# Editing an antibody Fv against a Nannocystis AgmX/PglI C-terminal domain-containing protein

Target sequence: MTIKKPWLLSVIIAVCAGTAHAGDGTGTIDKDKIREVVRAHIVEIRECYNATLASDPEAQGRVVIDFTIGPQGTVTQAAVGSSDMGEVAAPTCMRDAIQGWVFPAPSGGSVKVSYPFLLEPG

Starting Fv, with heavy (H:) and light (L:) chains each numbered sequentially: VH: QVQLKESGPGLVAPSQSLSITCTVSGFSLTSSRVHWVRQPPGKGLEWLGVISKNGGKMYNSALMSRVSISKDNSKSQVFLKMKSLQTDDTAMYYCARSPSSPGSPPYAMDYWGQGTSVTVSS VL: QAVVTQESALTTSPGETVTLTCRSSTGDDMRDYSVNWVQEKPDHLFTGLIGGTSIRLPGVPARFSGSLIGDKAALTITGAQTEDEAIYFCALISSDPLVFGGGTKLTVL

Backbone model:
Amino acid sequence: MTIKKPWLLSVIIAVCAGTAHAGDGTGTIDKDKIREVVRAHIVEIRECYNATLASDPEAQGRVVIDFTIGPQGTVTQAAVGSSDMGEVAAPTCMRDAIQGWVFPAPSGGSVKVSYPFLLEPG
Amino acid sequence: QVQLKESGPGLVAPSQSLSITCTVSGFSLTSSRVHWVRQPPGKGLEWLGVISKNGGKMYNSALMSRVSISKDNSKSQVFLKMKSLQTDDTAMYYCARSPSSPGSPPYAMDYWGQGTSVTVSS
Amino acid sequence: QAVVTQESALTTSPGETVTLTCRSSTGDDMRDYSVNWVQEKPDHLFTGLIGGTSIRLPGVPARFSGSLIGDKAALTITGAQTEDEAIYFCALISSDPLVFGGGTKLTVL
Repeated sequence: MTIKKPWLLSVIIAVCAGTAHAGDGTGTIDKDKIREVVRAHIVEIRECYNATLASDPEAQGRVVIDFTIGPQGTVTQAAVGSSDMGEVAAPTCMRDAIQGWVFPAPSGGSVKVSYPFLLEPG
Repeated sequence: QVQLKESGPGLVAPSQSLSITCTVSGFSLTSSRVHWVRQPPGKGLEWLGVISKNGGKMYNSALMSRVSISKDNSKSQVFLKMKSLQTDDTAMYYCARSPSSPGSPPYAMDYWGQGTSVTVSS
Repeated sequence: QAVVTQESALTTSPGETVTLTCRSSTGDDMRDYSVNWVQEKPDHLFTGLIGGTSIRLPGVPARFSGSLIGDKAALTITGAQTEDEAIYFCALISSDPLVFGGGTKLTVL
């Protein structure tokens, strides 16, 4: 059986100034560092999408994951911020993967991130 | 105590299909990924694909039309199927574990099987 | 398809520090990859050493370390030992999900 490959997985970094919050609200991290970690782990996001594609080959959508990078660089909290996938398995899988990621430690406390993923074929 | 062991047919005629079974022990297929990798004689490694803890799959794009990976969690077995074999598919075939626990590096293949030899010849 | 480039062979002596390198032929930013290192000893004995570019896997001796140096990933063996004579493969993990390098044969004399 050949699994359809998600030919295009577009990643848009959105660290919203209005929703980004660190420690006491003051932690900072270079957003290029966030992008680097996400790109290095993108295979985990593709695994989540591929599992959904096995049961729904036409699945596609945008998923936003909200997570907090703690002072030591570990993810202390992750949640599905929004999803238009029409099902919960892929967004839940993505949230759980991100919960295990490690980032460079932010300066001055924690950082809140909203990170959008565009999941589409090819 | 973690072990993986490949079992395959040894000799296969050209144009036939290959089936190899990877039997694992010391860990659960519901908590880890299993990869398939091959090494042609006197050459380097070629990654064939992976199956995730939740059944999501990815394949080497050069081979994805011919390669299928599946598993049976209750039997602790992972299966590689490959169709339309030719002589250049002659290789040692390996399965390898990569952990899926939080904090694990993506696709780090910590434990490998001993490999099984497959020769494609008339 | 991306080509991953490693030195074909390196020679060192016991006690010396040696660095093996790995890069993408397309010049991609190595910071966008997760880089693995795998050791092959005689009779097809494969063992993982490094994942996530710099994370030593459990049970791997402390003399092995992974890093980025310029546009390359690097495996450094600090104080090489005779049992470190082996072939070392890197793998780049990205959107093409995983591609191995050609391997570096390390000789320890």

All structures and effects on binding here are computed predictions, not measurements.

## 1. H:Met58Tyr + H:Tyr107Met

Problem: Does H:Met58Tyr + H:Tyr107Met strengthen the binder's predicted hold on the target?

Solution: No, predicted binding gets far weaker, and the starting design remains the current lead. There, H:Met58 in CDR-H2 rests against target Arg46, while H:Tyr107 in CDR-H3 covers target Val43 and Glu47 and hydrogen-bonds to the latter. The variant has no reliable placement on the target. Losing the ring and hydroxyl of H:Tyr107 is a plausible cause, though added bulk at H:58 could contribute.

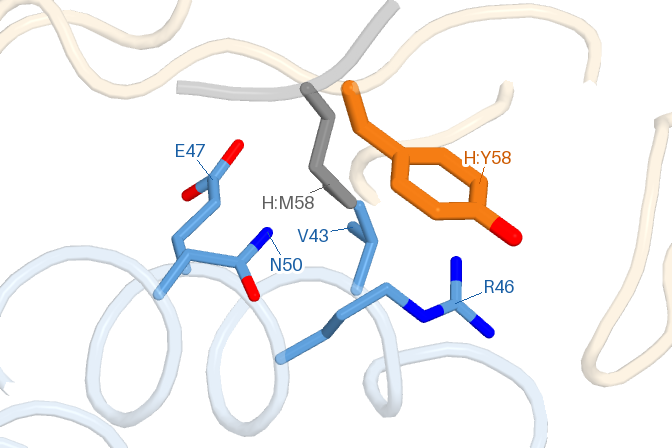
H:Met58Tyr, with the old side chain gray, the new one orange, and target Val43, Arg46, Glu47 and Asn50 blue. Dashes in these pictures mark polar contacts in a single prediction; the text counts only contacts that most of the models share.

## 2. H:Tyr107Ile + L:Pro97Glu

Problem: Is the H:Tyr107Ile + L:Pro97Glu variant predicted to bind more strongly?

Solution: No, it appears to bind more weakly and is dropped. Its binding position is uncertain. Isoleucine is hydrophobic but cannot replace the hydrogen bond from H:Tyr107 to target Glu47. L:Pro97 in CDR-L3 only grazes target Val43, but glutamate could loosen the loop or put a charge beside that nonpolar residue.

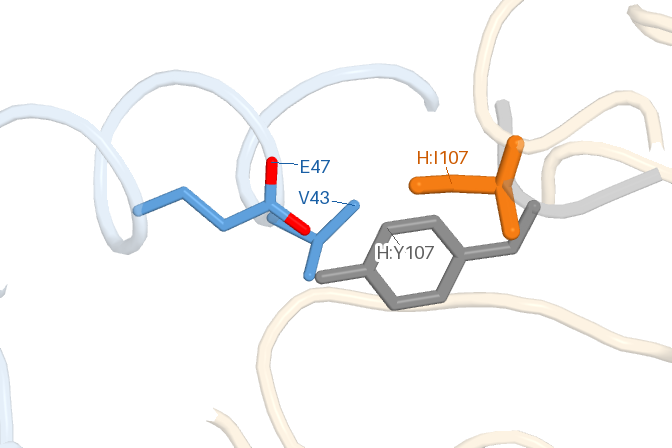
H:Tyr107Ile beside target Val43 and Glu47.

## 3. H:Arg33Leu + L:Ser94Thr

Problem: Would H:Arg33Leu + L:Ser94Thr be expected to bind better or worse than the current lead?

Solution: Far worse in the prediction, so neither edit stays. H:Arg33 in CDR-H1 lies against target Glu47 and forms a salt bridge with it, whereas L:Ser94 in CDR-L3 just brushes target Ile42 and Val43. No convincing complex emerges for the variant. The lost positive charge seems a likelier cause than threonine's extra methyl group.

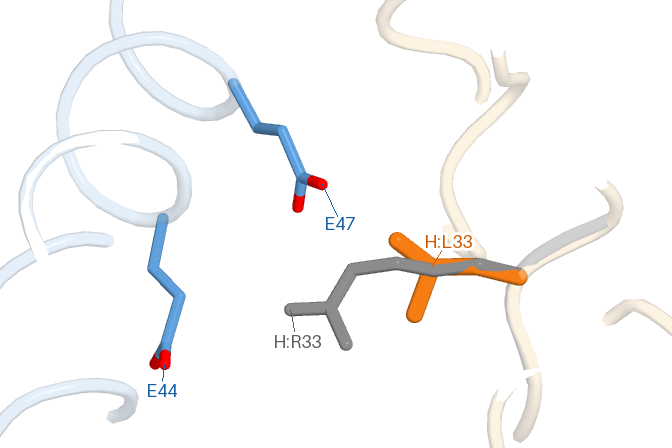
H:Arg33Leu laid onto the earlier pose, with target Glu44 and Glu47.

## 4. H:Met58Leu + H:Pro102Tyr

Problem: What is the call on H:Met58Leu + H:Pro102Tyr: keep, cut or indifferent?

Solution: Keep; predicted binding improves greatly, and this variant becomes the current lead. H:Leu58 retains methionine's contact with target Arg46 and adds Val43 and Glu47. In CDR-H3, H:Pro102 hardly reaches target Gly100, but tyrosine lies against Thr74, Gln99 and Gly100. Branched leucine seems to fit the helix surface while the broad ring covers a second patch, although their contributions cannot be separated.

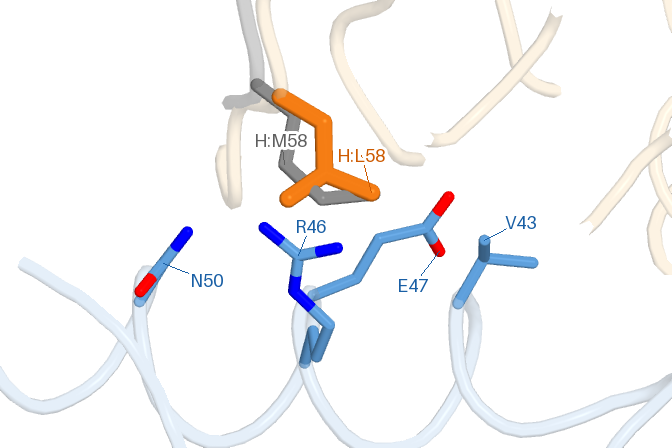
H:Met58Leu with target Val43, Arg46, Glu47 and Asn50.

## 5. L:Ser54Asn

Problem: Does L:Ser54Asn strengthen the modelled grip on the target?

Solution: No, predicted binding stays roughly where it was, and the current lead keeps its serine. Neither side chain at this CDR-L2 position makes a consistent target contact, which probably explains why the polar swap matters so little.

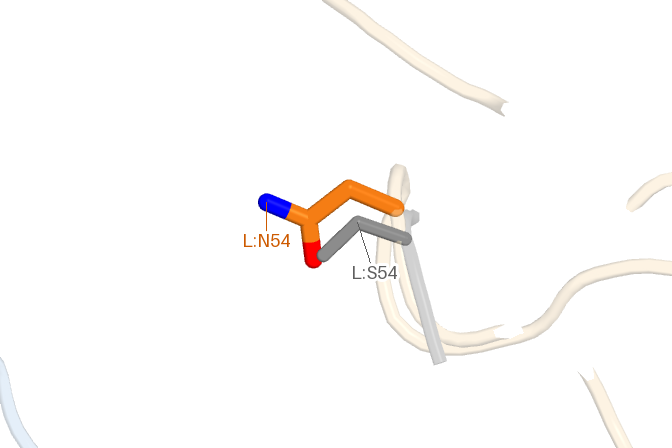
L:Ser54Asn, with no target residue close enough to draw.

## 6. H:Arg33Asn + H:Pro106Leu

Problem: Is the H:Arg33Asn + H:Pro106Leu variant predicted to bind more strongly?

Solution: No, it appears to bind far more weakly and is discarded. It cannot be placed on the target with confidence. Short, neutral asparagine cannot reproduce the salt bridge from H:Arg33 to target Glu47. H:Pro106 in CDR-H3 sits against target His41, and leucine may disturb both that fit and the loop's shape.

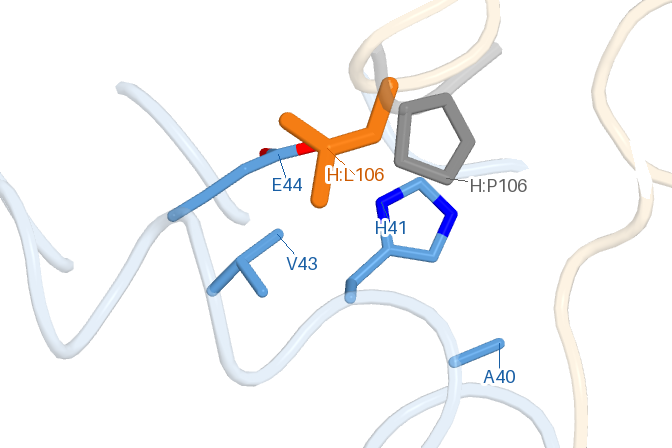
H:Pro106Leu laid onto the earlier pose, with target Ala40, His41, Val43 and Glu44.

## 7. H:Lys57Thr + H:Tyr102Arg

Problem: Would H:Lys57Thr + H:Tyr102Arg be expected to bind better or worse than the current lead?

Solution: Worse, as modelled, so the current lead stands. In CDR-H2, the backbone hydrogen bond from H:57 to target Asn50 survives the edit. H:Arg102 still touches target Gly100, but trades tyrosine's packing against Thr74 and Gln99 for hydrogen bonds to the backbone of Val75 and Gln99. Bonds from a flexible, well-hydrated side chain may not repay the lost ring contact. Removing the charge of H:Lys57 could also matter.

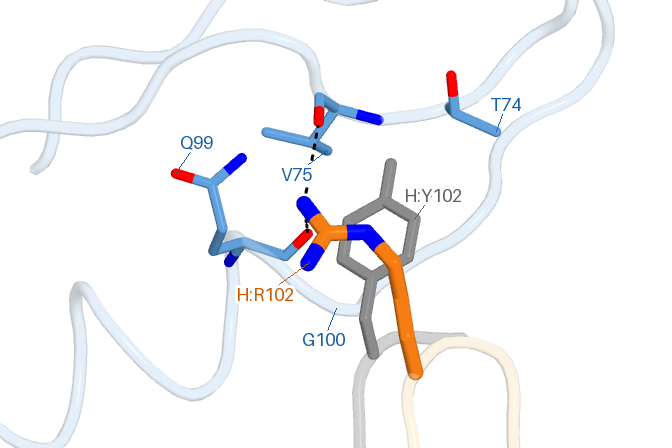
H:Tyr102Arg with target Thr74, Val75, Gln99 and Gly100.

## 8. H:Ser101Gly

Problem: Keep, cut or indifferent: which fits H:Ser101Gly?

Solution: Keep; computed binding improves, and the edit joins the current lead. The contacts do not explain the gain. Neither residue at this CDR-H3 position steadily touches the target, and neighbouring H:Tyr102 even loses its packing against target Gln99. Glycine may allow the loop a less strained backbone shape.

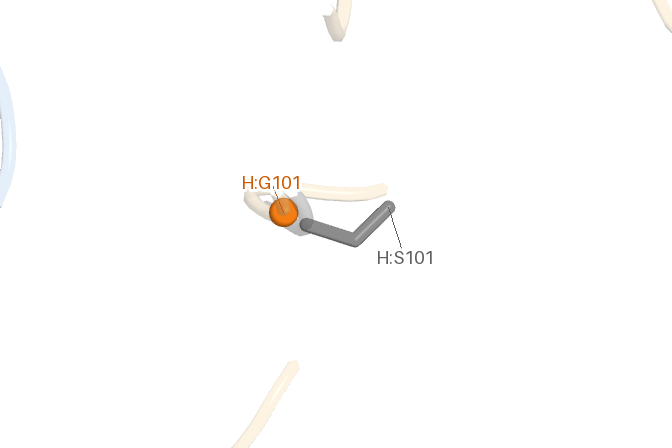
H:Ser101Gly, with no target residue near enough to show.

## 9. H:Tyr107His + L:Ser95Arg

Problem: Does H:Tyr107His + L:Ser95Arg strengthen the predicted hold on the target?

Solution: No, modelled binding gets far weaker, and both edits are dropped. The variant finds no dependable pose. Histidine is aromatic but shorter than tyrosine, and may fail to span target Val43 and Glu47. L:Ser95 in CDR-L3 makes a backbone hydrogen bond to target Arg46, so arginine there could bring crowding and charge repulsion.

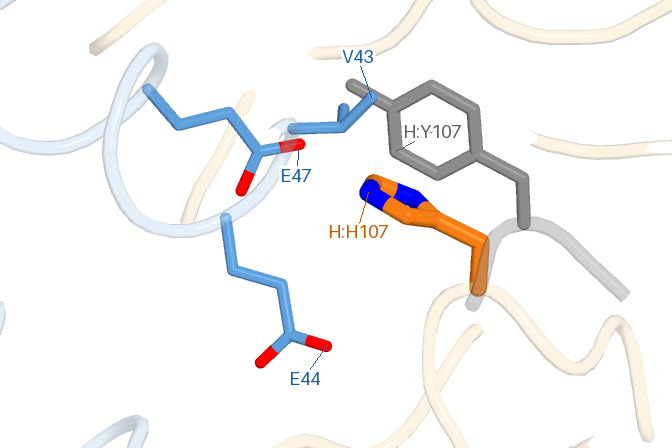
H:Tyr107His with target Val43, Glu44 and Glu47.

## 10. H:Ser52Asp + H:Pro106Ser

Problem: Is the H:Ser52Asp + H:Pro106Ser variant predicted to bind more strongly?

Solution: No, it appears far weaker and is set aside. Its placement is unresolved, so the clues come from the current lead. H:Ser52 in CDR-H2 sits against target Glu47, where aspartate would add both size and a like charge. Serine at H:106 gives up the rigid ring that meets target His41. Either change could be responsible.

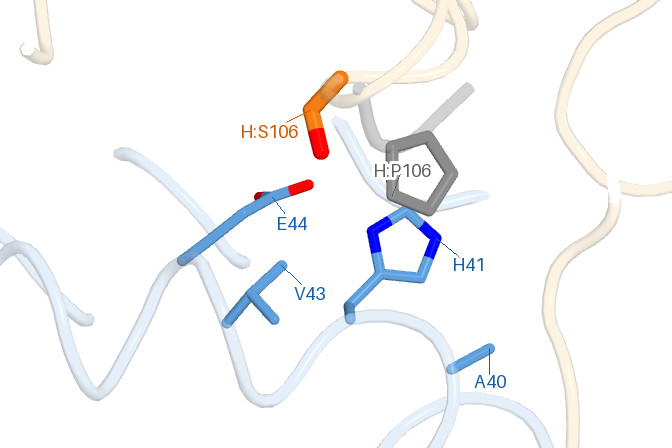
H:Pro106Ser laid onto the earlier pose, with target Ala40, His41, Val43 and Glu44.

## 11. H:Ser104Leu + H:Pro106Met

Problem: Would H:Ser104Leu + H:Pro106Met be expected to bind better or worse than the current lead?

Solution: Far worse by prediction, so neither edit is kept. In the current lead's CDR-H3, H:Ser104 skims target His41 and Gly100, and H:Pro106 rests on His41. The variant docks differently, with H:Met106 against target Gly61, Leu118 and Glu120, and H:Leu104 just reaching Glu120. The larger hydrophobic side chains may no longer fit the original site, and new contacts elsewhere need not mean an improvement.

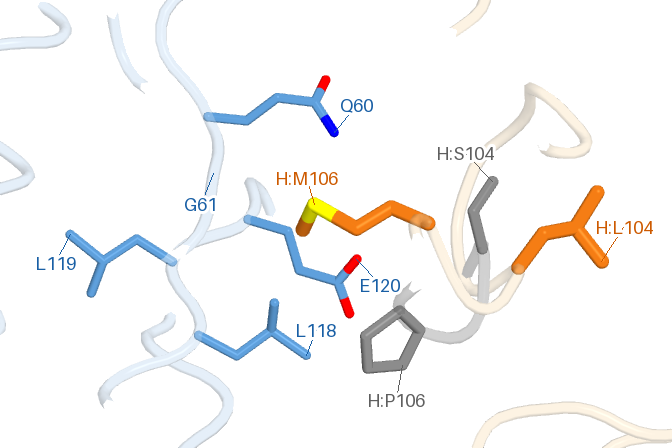
H:Ser104Leu + H:Pro106Met with target Gln60, Gly61, Leu118, Leu119 and Glu120, the old binder laid onto the new pose.

## 12. H:Ser52His

Problem: What is the call on H:Ser52His: keep, cut or indifferent?

Solution: Cut; predicted binding worsens sharply. This edit alone is enough to leave the complex poorly defined. H:Ser52 shares target Glu47 with H:Arg33, H:Leu58 and H:Tyr107, so there is probably little room for a ring, even a polar one.

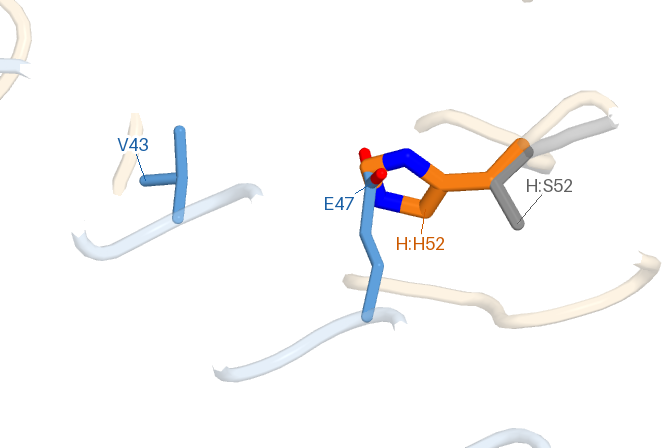
H:Ser52His laid onto the earlier pose, beside target Val43 and Glu47.

## 13. H:Ser52Phe

Problem: Does H:Ser52Phe strengthen the modelled grip on the target?

Solution: No, predicted binding gets far weaker, and serine stays. Again no trustworthy pose emerges. Acidic, polar and now nonpolar replacements beside target Glu47 have all fared badly, the first alongside another edit. Each is larger than serine, which suggests a size limit, though the lost hydroxyl may also count.

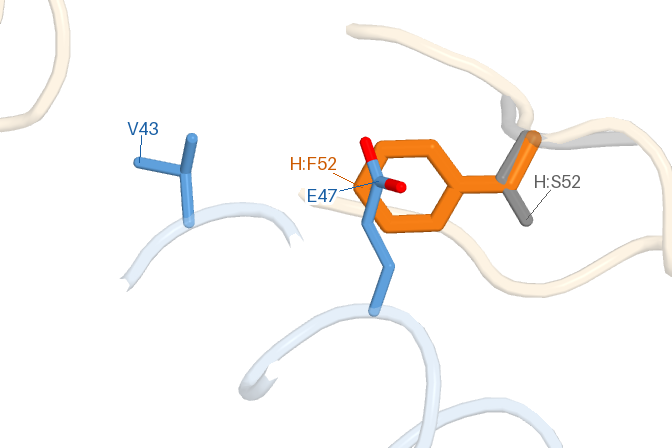
H:Ser52Phe laid onto the earlier pose, beside target Val43 and Glu47.

## 14. L:Arg31Lys + L:Ser95Asp

Problem: Is the L:Arg31Lys + L:Ser95Asp variant predicted to bind more strongly?

Solution: Yes, it appears to bind more strongly and becomes the current lead. In CDR-L1, L:Lys31 preserves the salt bridge to target Glu36. It loses arginine's packing there, but also its close approach to the positive target Lys33. L:Asp95 keeps the backbone hydrogen bond to target Arg46, and its charge may suit that neighbour, although no salt bridge appears. L:Ser34 also regains the contact with target Ala40 seen in the starting design. Better charge matching is a plausible reason, but neither edit is tested alone.

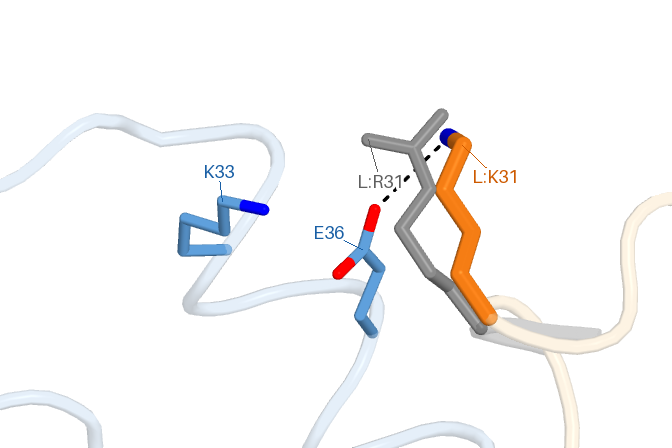
L:Arg31Lys with target Lys33 and Glu36.

## What this target wants from a binder

The best design carries H:Met58Leu + H:Ser101Gly + H:Pro102Tyr + L:Arg31Lys + L:Ser95Asp. It is predicted to bind far better than the start, with a confidently modelled interface.

Final sequence: VH: QVQLKESGPGLVAPSQSLSITCTVSGFSLTSSRVHWVRQPPGKGLEWLGVISKNGGKLYNSALMSRVSISKDNSKSQVFLKMKSLQTDDTAMYYCARSPSGYGSPPYAMDYWGQGTSVTVSS VL: QAVVTQESALTTSPGETVTLTCRSSTGDDMKDYSVNWVQEKPDHLFTGLIGGTSIRLPGVPARFSGSLIGDKAALTITGAQTEDEAIYFCALISDDPLVFGGGTKLTVL

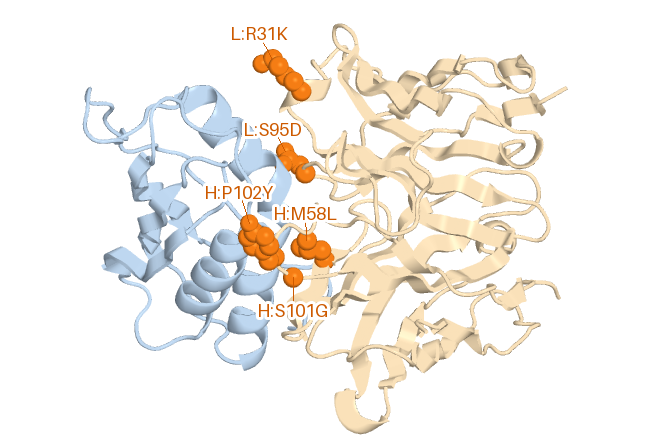
The final complex, with the target pale blue, the binder pale orange and the side chains that differ from the start as orange spheres.

The predictions favor a close fit around target Val43 and Glu47: positive H:Arg33 for the salt bridge, H:Tyr107 for its ring and hydrogen bond, and small H:Ser52. Branched, hydrophobic H:Leu58 and L:Ile93 add packing against target Val43.

In CDR-H3, they favor rigid H:Pro106 against target His41, flexible H:Gly101, and aromatic H:Tyr102 against target Gly100, which also makes a backbone hydrogen bond with H:Gly103. Elsewhere, the preferred design sets L:Lys31 against target Glu36 and keeps backbone hydrogen bonds from L:Asp95 to target Arg46 and from H:Lys57 to target Asn50.

The clearest thing to avoid is bulk at H:52. The predictions also discourage replacing H:Arg33, H:Pro106 or H:Tyr107, and introducing like charges beside target Arg46 or Glu47, though these lessons rest on paired edits.